# Shaping a nanobody against a Nocardia excisionase family protein

The target is an excisionase family DNA-binding protein from Nocardia.

Target sequence: MNDKQLYEVLLRLDAAPTISVDDFALLVGIGRSTAYAAIAAGEVPSVRVGRRVRVPSAWVQSQLHRDGRQSDSQSVDRS

Starting nanobody, numbered sequentially along its chain: QVQLVESGGGLVQPGRSLRLSCAASGYISNIFLMAWYRQAPGKQRELVASIFSGGVADYADSVKGRFTISRDNGKNTVYLQMNSLKPEDTAVYYCNVNRGDYWGQGTQVTVSS

Predicted starting complex, target first:
């Protein structure tokens, strides 16, 4: 378990409109080949950026925070 | 909020099988990922298997070939078929949805002669 790596992926998720497939795989706890298989099967959305396949950050954020608590801000600041 | 109810655990001898079930209920608009974790005494909770809504699955190396994850999307239920059980599989098993922070009470699996 790479807490430092996970923290860095979460920072990239917040900072960029897409993340790498490797970053997505780390976030959900699956292997790289499984992440690509899920994209190929249409389970996970993707976009092409040049020759690279990436996962939209907004989609990831909507899936990961919908059923759980993420410390995204103080509750009193929510609009 | 999401409620998770695990069942199917028990005490079994090595080499035997168990089938775990977990029903997810409550506010659930889309469950793209269901998973099983386990936690043995004194150890960190570890991922055992994951499955996407369309059936793409992943497994921890320690259980590949012995465990099979499956799901019934109509019932928001995930299953874990555990074959060839070993003492090191002894743990409380928890299900999880969408990598969320909601956890049920879990179901105890004890593999002992």
């Amino acid at each position: 378990m790479n807490d430092k790596q996970l923290y860095e992926v979460l920072l990239r998720l917040d900072a960029a409109p897409t993340i790498s497939v490797d970053d997505f795989a780390l976030l959900v706890g699956i292997g790289r080949s499984t992440a690509y298989a899920a994209i190929a099967a249409g389970e996970v959305p993707s976009v092409r950026v040049g020759r690279r396949v990436r996962v939209p950050s907004a989609w990831v954020q909507s899936q990961l925070h919908r059923d759980g608590r993420q410390s995204d801000s103080q509750s009193v600041d929510r609009s | 909020q999401v409620q998770l109810v695990e069942s199917g655990g028990g005490l079994v001898q090595p080499g035997r099988s168990l089938r775990l079930s977990c029903a997810a209920s409550g506010y659930i608009s889309n469950i793209f990922l269901m998973a099983w974790y386990r936690q043995a005494p004194g150890k960190q909770r570890e991922l055992v298997a994951s499955i996407f809504s369309g059936g793409v699955a992943d497994y921890a190396d320690s259980v590949k070939g012995r465990f099979t994850i499956s799901r019934d999307n109509g019932k928001n239920t995930v299953y874990l078929q555990m074959n060839s059980l070993k003492p090191e599989d002894t743990a409380v098993y928890y299900c999880n949805v969408n990598r969320g922070d909601y956890w049920g009470q879990g179901t105890q699996v004890t593999v002992s002669s």

Every structure and binding outcome here is a prediction from a modeled interface, not a measurement.

## CDR2 and CDR3

The binder's F52, in CDR2, nestles among the target's F24, I30, A38, E43 and V44. Which way, if any, does F52W move predicted binding? Sharply downward. The mutant has no reliable placement, probably because the larger indole overfills this mostly hydrophobic pocket. The starting design remains the template, our best design so far.

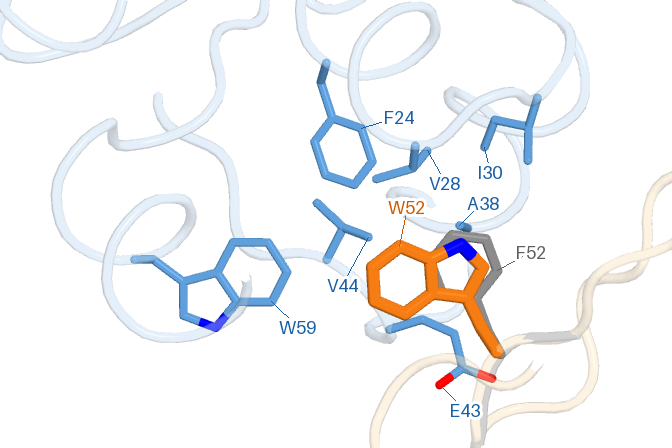
F52W laid onto the earlier design's pose near the target's F24, I30 and V44, with the old side chain gray, the new one orange and target residues blue. Throughout, dashed lines are the polar contacts of just the one model drawn; the text goes by what most predictions agree on, which may be fewer bonds.

The binder's S50 only grazes the target's V28 and I30. Is S50F likely to gain or lose affinity? It is predicted to lose a great deal, with no convincing bound arrangement. Greasy neighbors do not guarantee room for a ring.

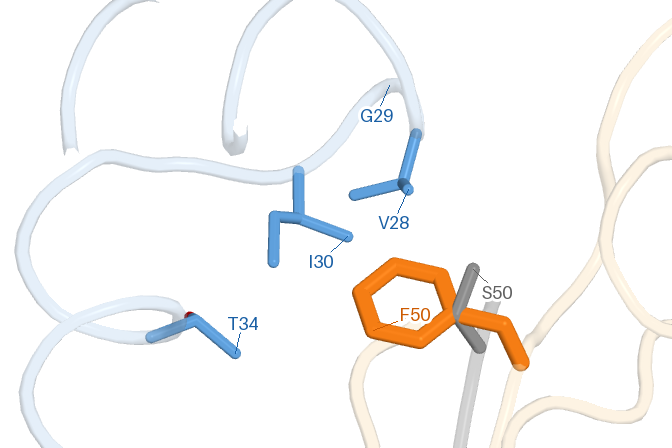
S50F beside the target's V28, G29 and I30.

In CDR3, the binder's G100 has no lasting contact with the target. Is G100N bad news for predicted binding? It is neither good nor bad. The asparagine skims the target's L64, H65 and R66, apparently too lightly to matter, and the template stays.

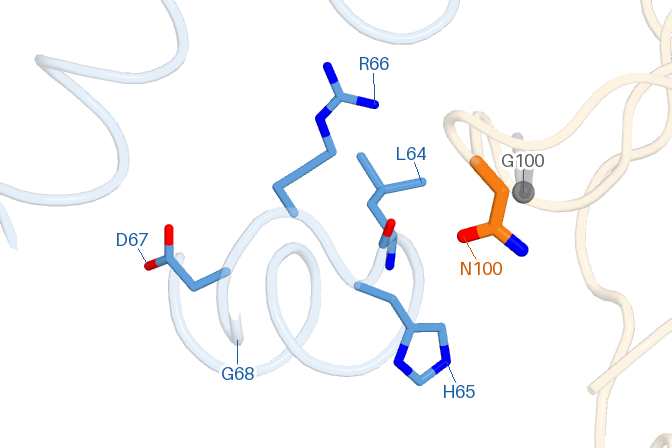
G100N near the target's L64, H65 and R66.

## The CDR2 turn and the target's E43

The next mutant combines S29D, F52V and G55R. The binder's S29 has no regular partner, F52 fills its pocket, and G55's backbone hydrogen-bonds to the target's E43. Is the modeled association less stable? Yes, far less, and no dependable pose emerges. Valine may underfill the pocket and arginine may strain the turn, but the blame cannot be divided.

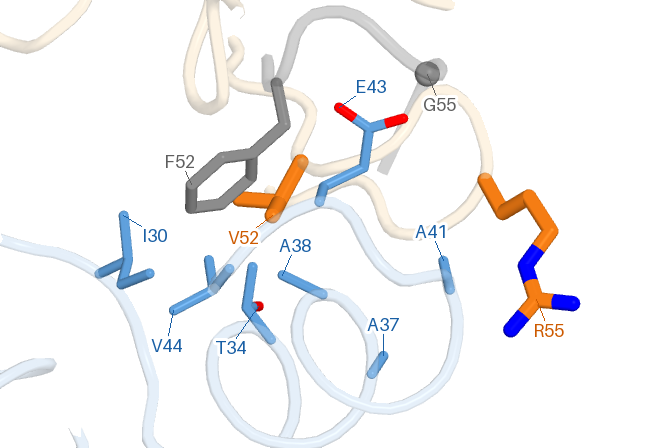
F52V and G55R with the target's I30, A38, E43 and V44.

The binder's G54 also offers its backbone to the target's E43. Can we order G54T without worrying about binding? No, predicted binding drops, and the pose becomes uncertain. Glycine allows backbone angles that branched threonine resists, and this turn may need them.

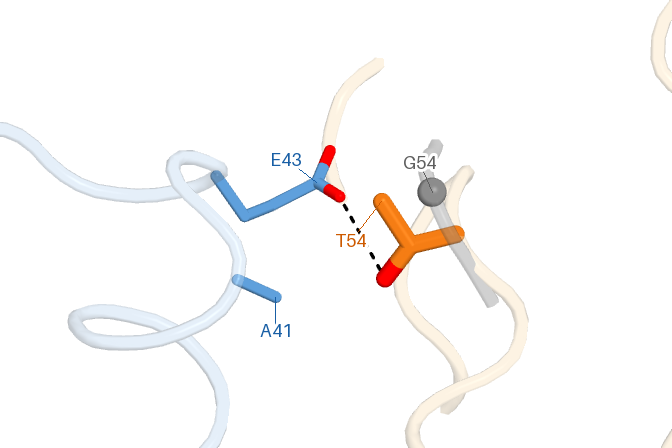
G54T near the target's A41 and E43.

The binder's V56 rests against the target's A37 and A38. Would binding suffer with V56T? No, it is predicted to improve. Threonine keeps both alanine contacts and hydrogen-bonds to the target's E43 through backbone and side chain, while the binder's S53 gives up its bond to that glutamate. A hydroxyl on a valine-like shape seems to suit this half-polar spot. V56T joins the template.

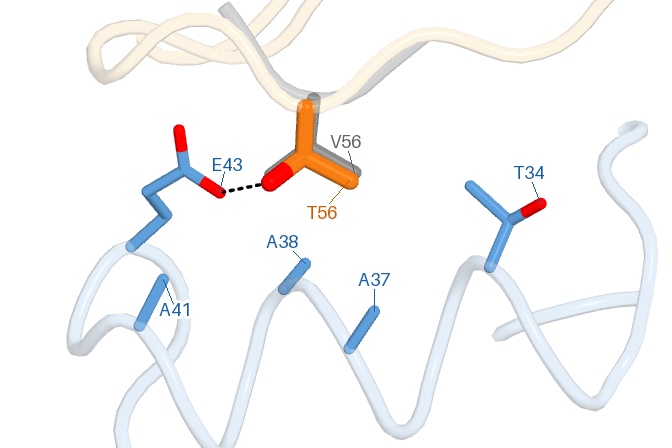
V56T among the target's A37, A38 and E43.

## Around the target's V28 and Q63

In CDR1, the binder's F32 lies against the target's W59, Q63 and L64. Where does F32L send predicted binding? Steeply down. Leucine keeps the first two contacts but loses L64, and the binder shifts. In this template, the ring's reach seems to help seat it.

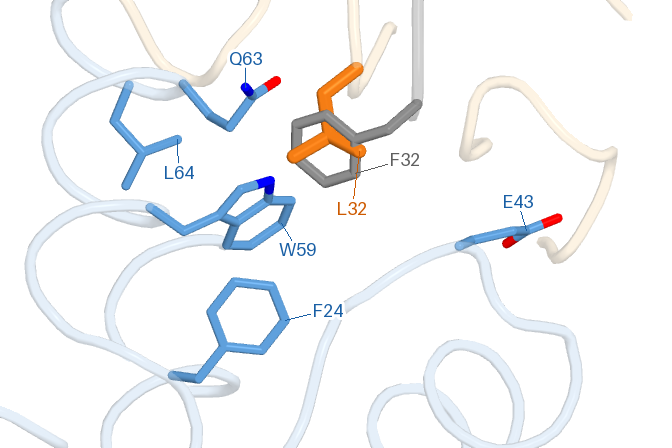
F32L facing the target's W59, Q63 and L64.

The binder's N98 hydrogen-bonds to the backbone of the target's Q63 and touches its H65, while G100 and D101 brush the stretch from H65 to D67. Do N98L, G100R and D101E together gain or lose affinity? They are predicted to lose heavily. In a shifted pose, L98 meets the target's V28 and L64, and E101 has no partner. R100 reaches the target's L6 and bonds to its L27 backbone, a bond the binder's R99 loses. The rearrangement may be the cost, though no single mutation can be blamed.

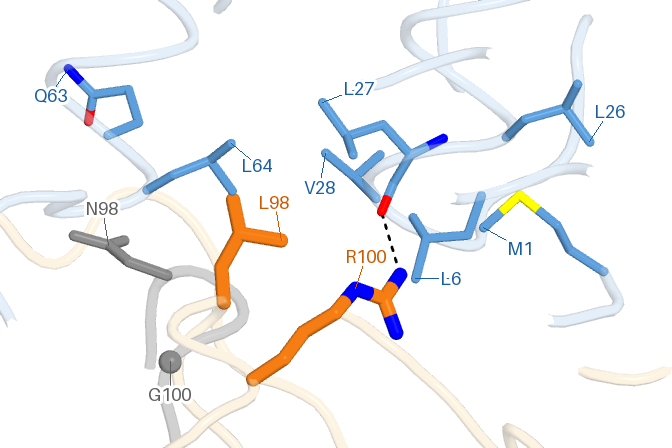
N98L and G100R with the target's L6, L27, V28 and L64.

The binder's R99 hydrogen-bonds to the target's L27 backbone and leans on its V28. Is R99G bad news? Yes, very bad in the prediction, which finds no trustworthy pose. Glycine supplies neither interaction, and this template apparently has nothing to compensate.

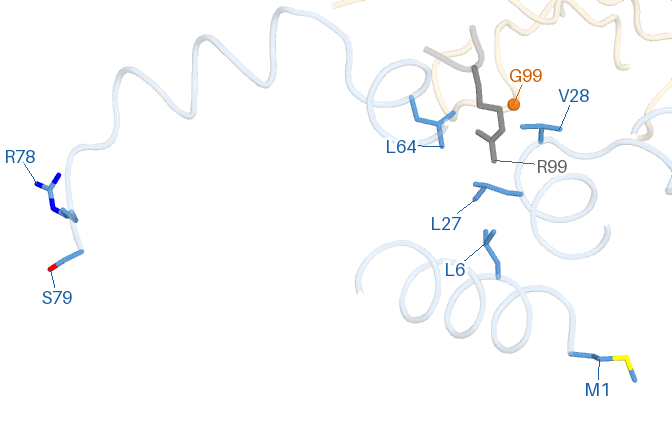
R99G near the target's L27, V28 and L64.

## The CDR2 turn and CDR1

The binder's T56 touches the target's A37 and A38 and bonds to its E43. Does T56A destabilize the modeled association? Yes, severely, leaving the placement unresolved. Alanine lacks both the hydroxyl and the branched bulk that valine shares, and probably both count.

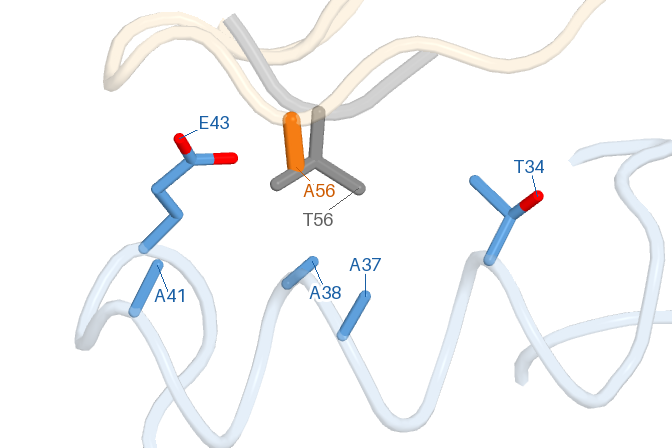
T56A beside the target's A37, A38 and E43.

The binder's L33 sits against the target's V28. Is L33V safe to order? No, predicted binding falls a long way, without a credible pose. Valine is also hydrophobic, but may be too short to bridge the gap.

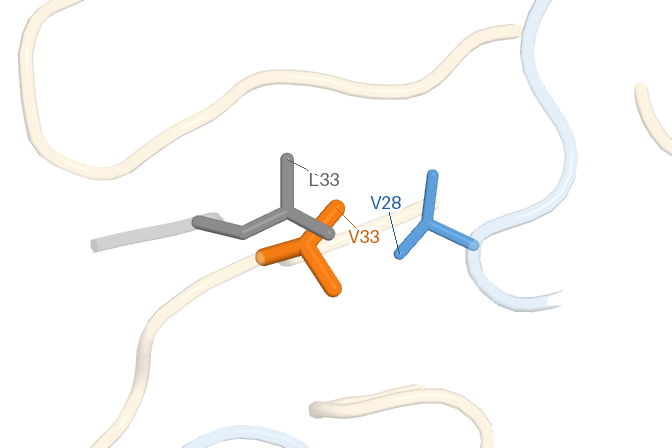
L33V opposite the target's V28.

The binder's G55 bonds to the target's E43 through its backbone. Would G55A hurt binding? Yes, it is expected to suffer. The bond survives but the binder moves, suggesting that even a methyl group disturbs this turn.

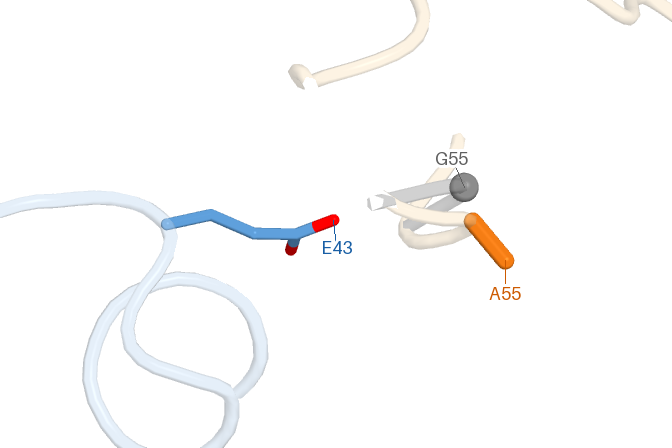
G55A next to the target's E43.

## CDR3 and the target's H65 to D67

The binder's D101 makes only glancing contact with the target's H65, R66 and D67. Does D101E move predicted binding either way? No, it stays put. Glutamate just brushes the target's H65, so the extra length seems to buy nothing, and it is not kept.

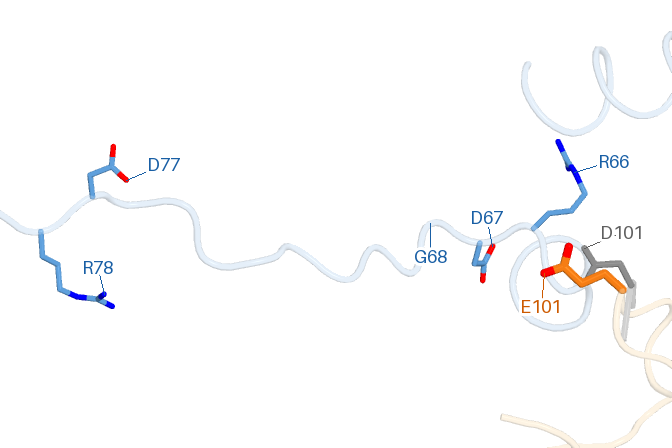
D101E near the target's R66, D67 and G68.

Next come T56V, N98L and G100L. The binder's T56 bonds to the target's E43, N98 bonds to the target's Q63 backbone, and G100 grazes the target's H65. Is affinity likely to rise or fall? The prediction is a large fall. The pose changes, V56 keeps only a backbone bond to E43, L98 moves to the target's V28, and L100 finds no partner. Losing the hydroxyl probably contributes, given V56T, but the leucines' share is unknown.

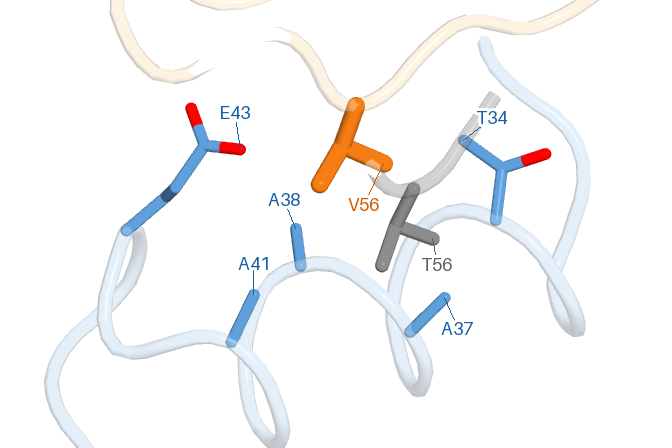
T56V with the target's A37, A38 and E43.

Back at the binder's D101, loosely placed by the target's H65 to D67, is D101H bad news? Predicted binding is no better or worse. The pose adjusts and histidine only skims the target's D67, so the negative charge looks dispensable. The template is unchanged.

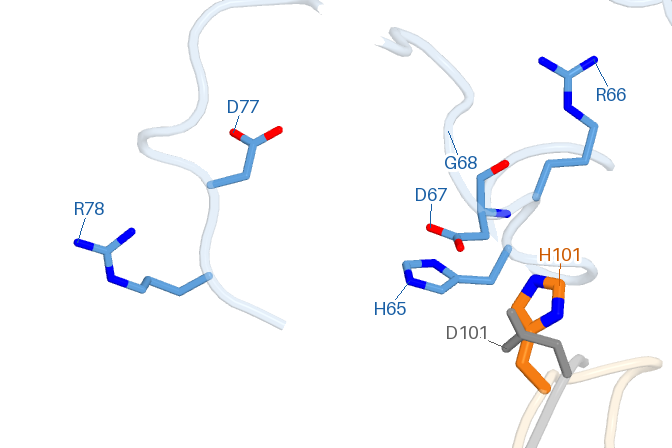
D101H near the target's H65, R66 and D67.

## The three loops along the target's helices

This mutant combines F32L, S53R and R99G. The binder's F32 contacts the target's W59, Q63 and L64, S53 hardly reaches its E43, and R99 holds its L27 and V28. Is the modeled association less stable? No, it becomes more stable, and all three mutations enter the template.

The binder settles differently. R53 hydrogen-bonds to the target's Q63, L32 touches its F24, W59 and Q63, and G99 only grazes its L27 and V28. The binder's T56 leaves the target's A37 and A38 and presses closer to E43. F32L and R99G each did badly alone, so the gain seems to depend on the combination. R53 may anchor the new pose, but S53R is never tested by itself.

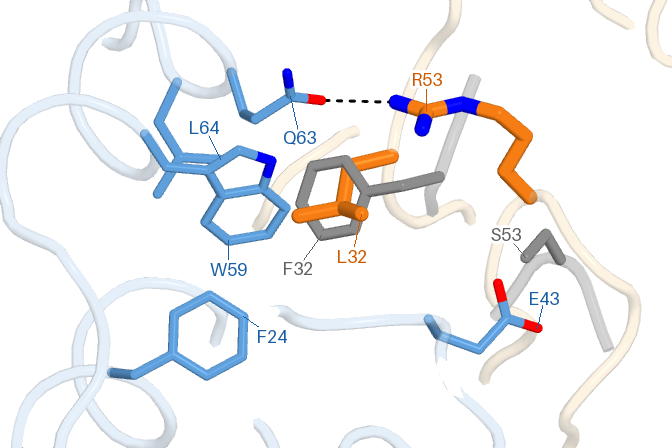
F32L and S53R with the target's F24, W59 and Q63.

The binder's G100 now has no steady partner. Can we order G100Q without fear of losing binding? Yes, predicted binding improves, and the template takes it up. Glutamine merely brushes the target's G68. Elsewhere, the binder's framework Y37 gains a hydrogen bond to the target's G29 backbone, while N98 loses its bond to the target's Q63. The effect may be indirect, as the glutamine's own contact does not explain it.

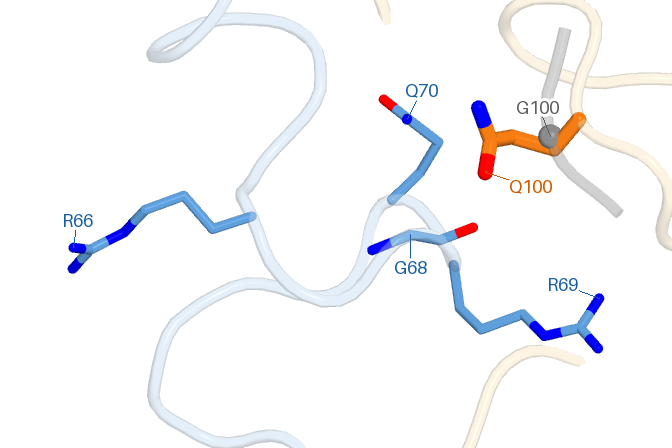
G100Q near the target's R66, G68 and R69.

The binder's L32 touches the target's F24, W59 and Q63. Would binding suffer if L32F restored the ring? Yes, it is predicted to weaken. Phenylalanine adds contacts with the target's V28 and L64, but the pose shifts and the binder's R53 loses its bond to the target's Q63. The preferred size here seems to depend on the surrounding residues, and leucine stays.

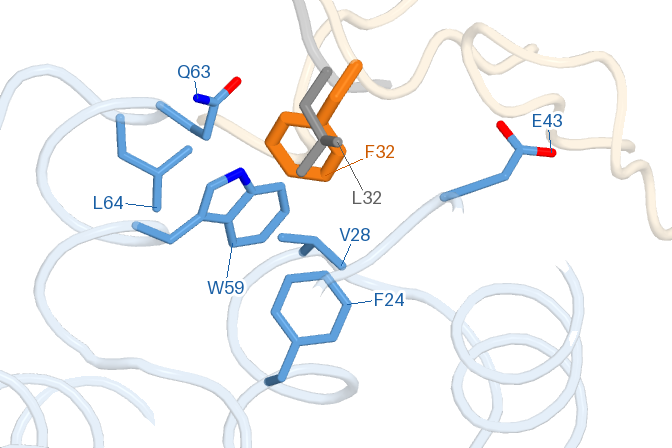
L32F among the target's F24, V28, W59, Q63 and L64.

The binder's F52 still sits among the target's F24, I30, A38, E43 and V44. Which way does F52L take predicted binding? Far downward, with no well-defined pose. Since tryptophan also fares badly, the pocket appears to select phenylalanine's size and flat shape.

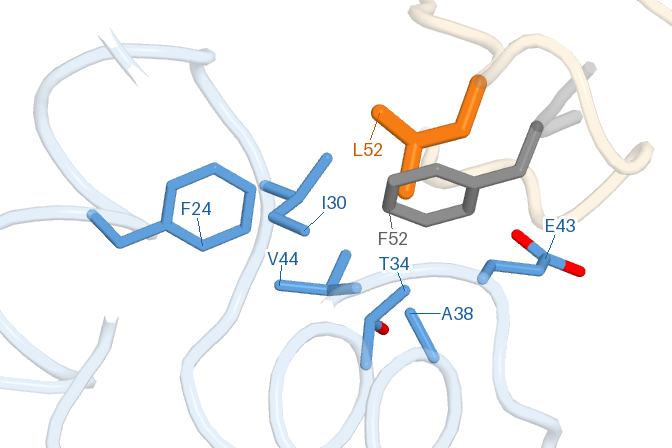
F52L with the target's F24, I30, A38 and V44.

## What this target wants

The best design carries F32L, S53R, V56T, R99G and G100Q. It is predicted to bind far better than the start, with a confidently modeled interface.

Final sequence: QVQLVESGGGLVQPGRSLRLSCAASGYISNILLMAWYRQAPGKQRELVASIFRGGTADYADSVKGRFTISRDNGKNTVYLQMNSLKPEDTAVYYCNVNGQDYWGQGTQVTVSS

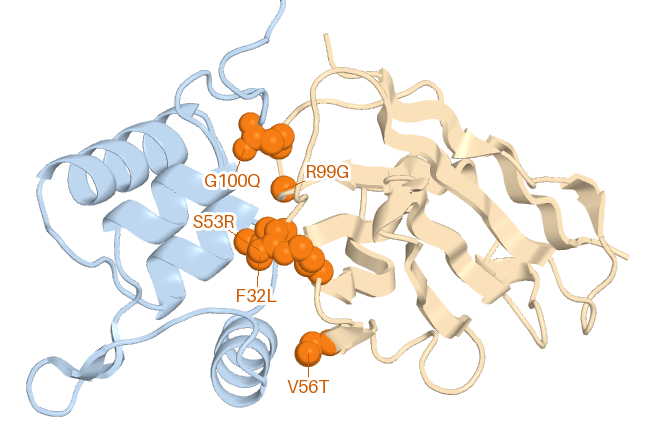
The final complex, with the target pale blue, the binder pale orange and side chains that differ from the start as orange spheres.

The predictions favor a binder built around CDR2. They want phenylalanine at 52 for the pocket by the target's F24, I30 and V44, glycines at 54 and 55 presenting backbone to the target's E43, and threonine at 56 adding a hydroxyl bond there. The binder's L33 needs its reach to the target's V28. The binder's D58 and Y37 also bond to the target's T34 and G29, though neither is varied.

Near the target's W59 and Q63, the predictions favor the binder's L32, R53 and G99 as a set, with glutamine at 100. Binder position 101 accepts aspartate, glutamate or histidine.

They argue against resizing F52, a ring at 50, side chains at 54 or 55, and trimming 33 or 56. They also disfavor F32L or R99G alone, and both combinations containing N98L.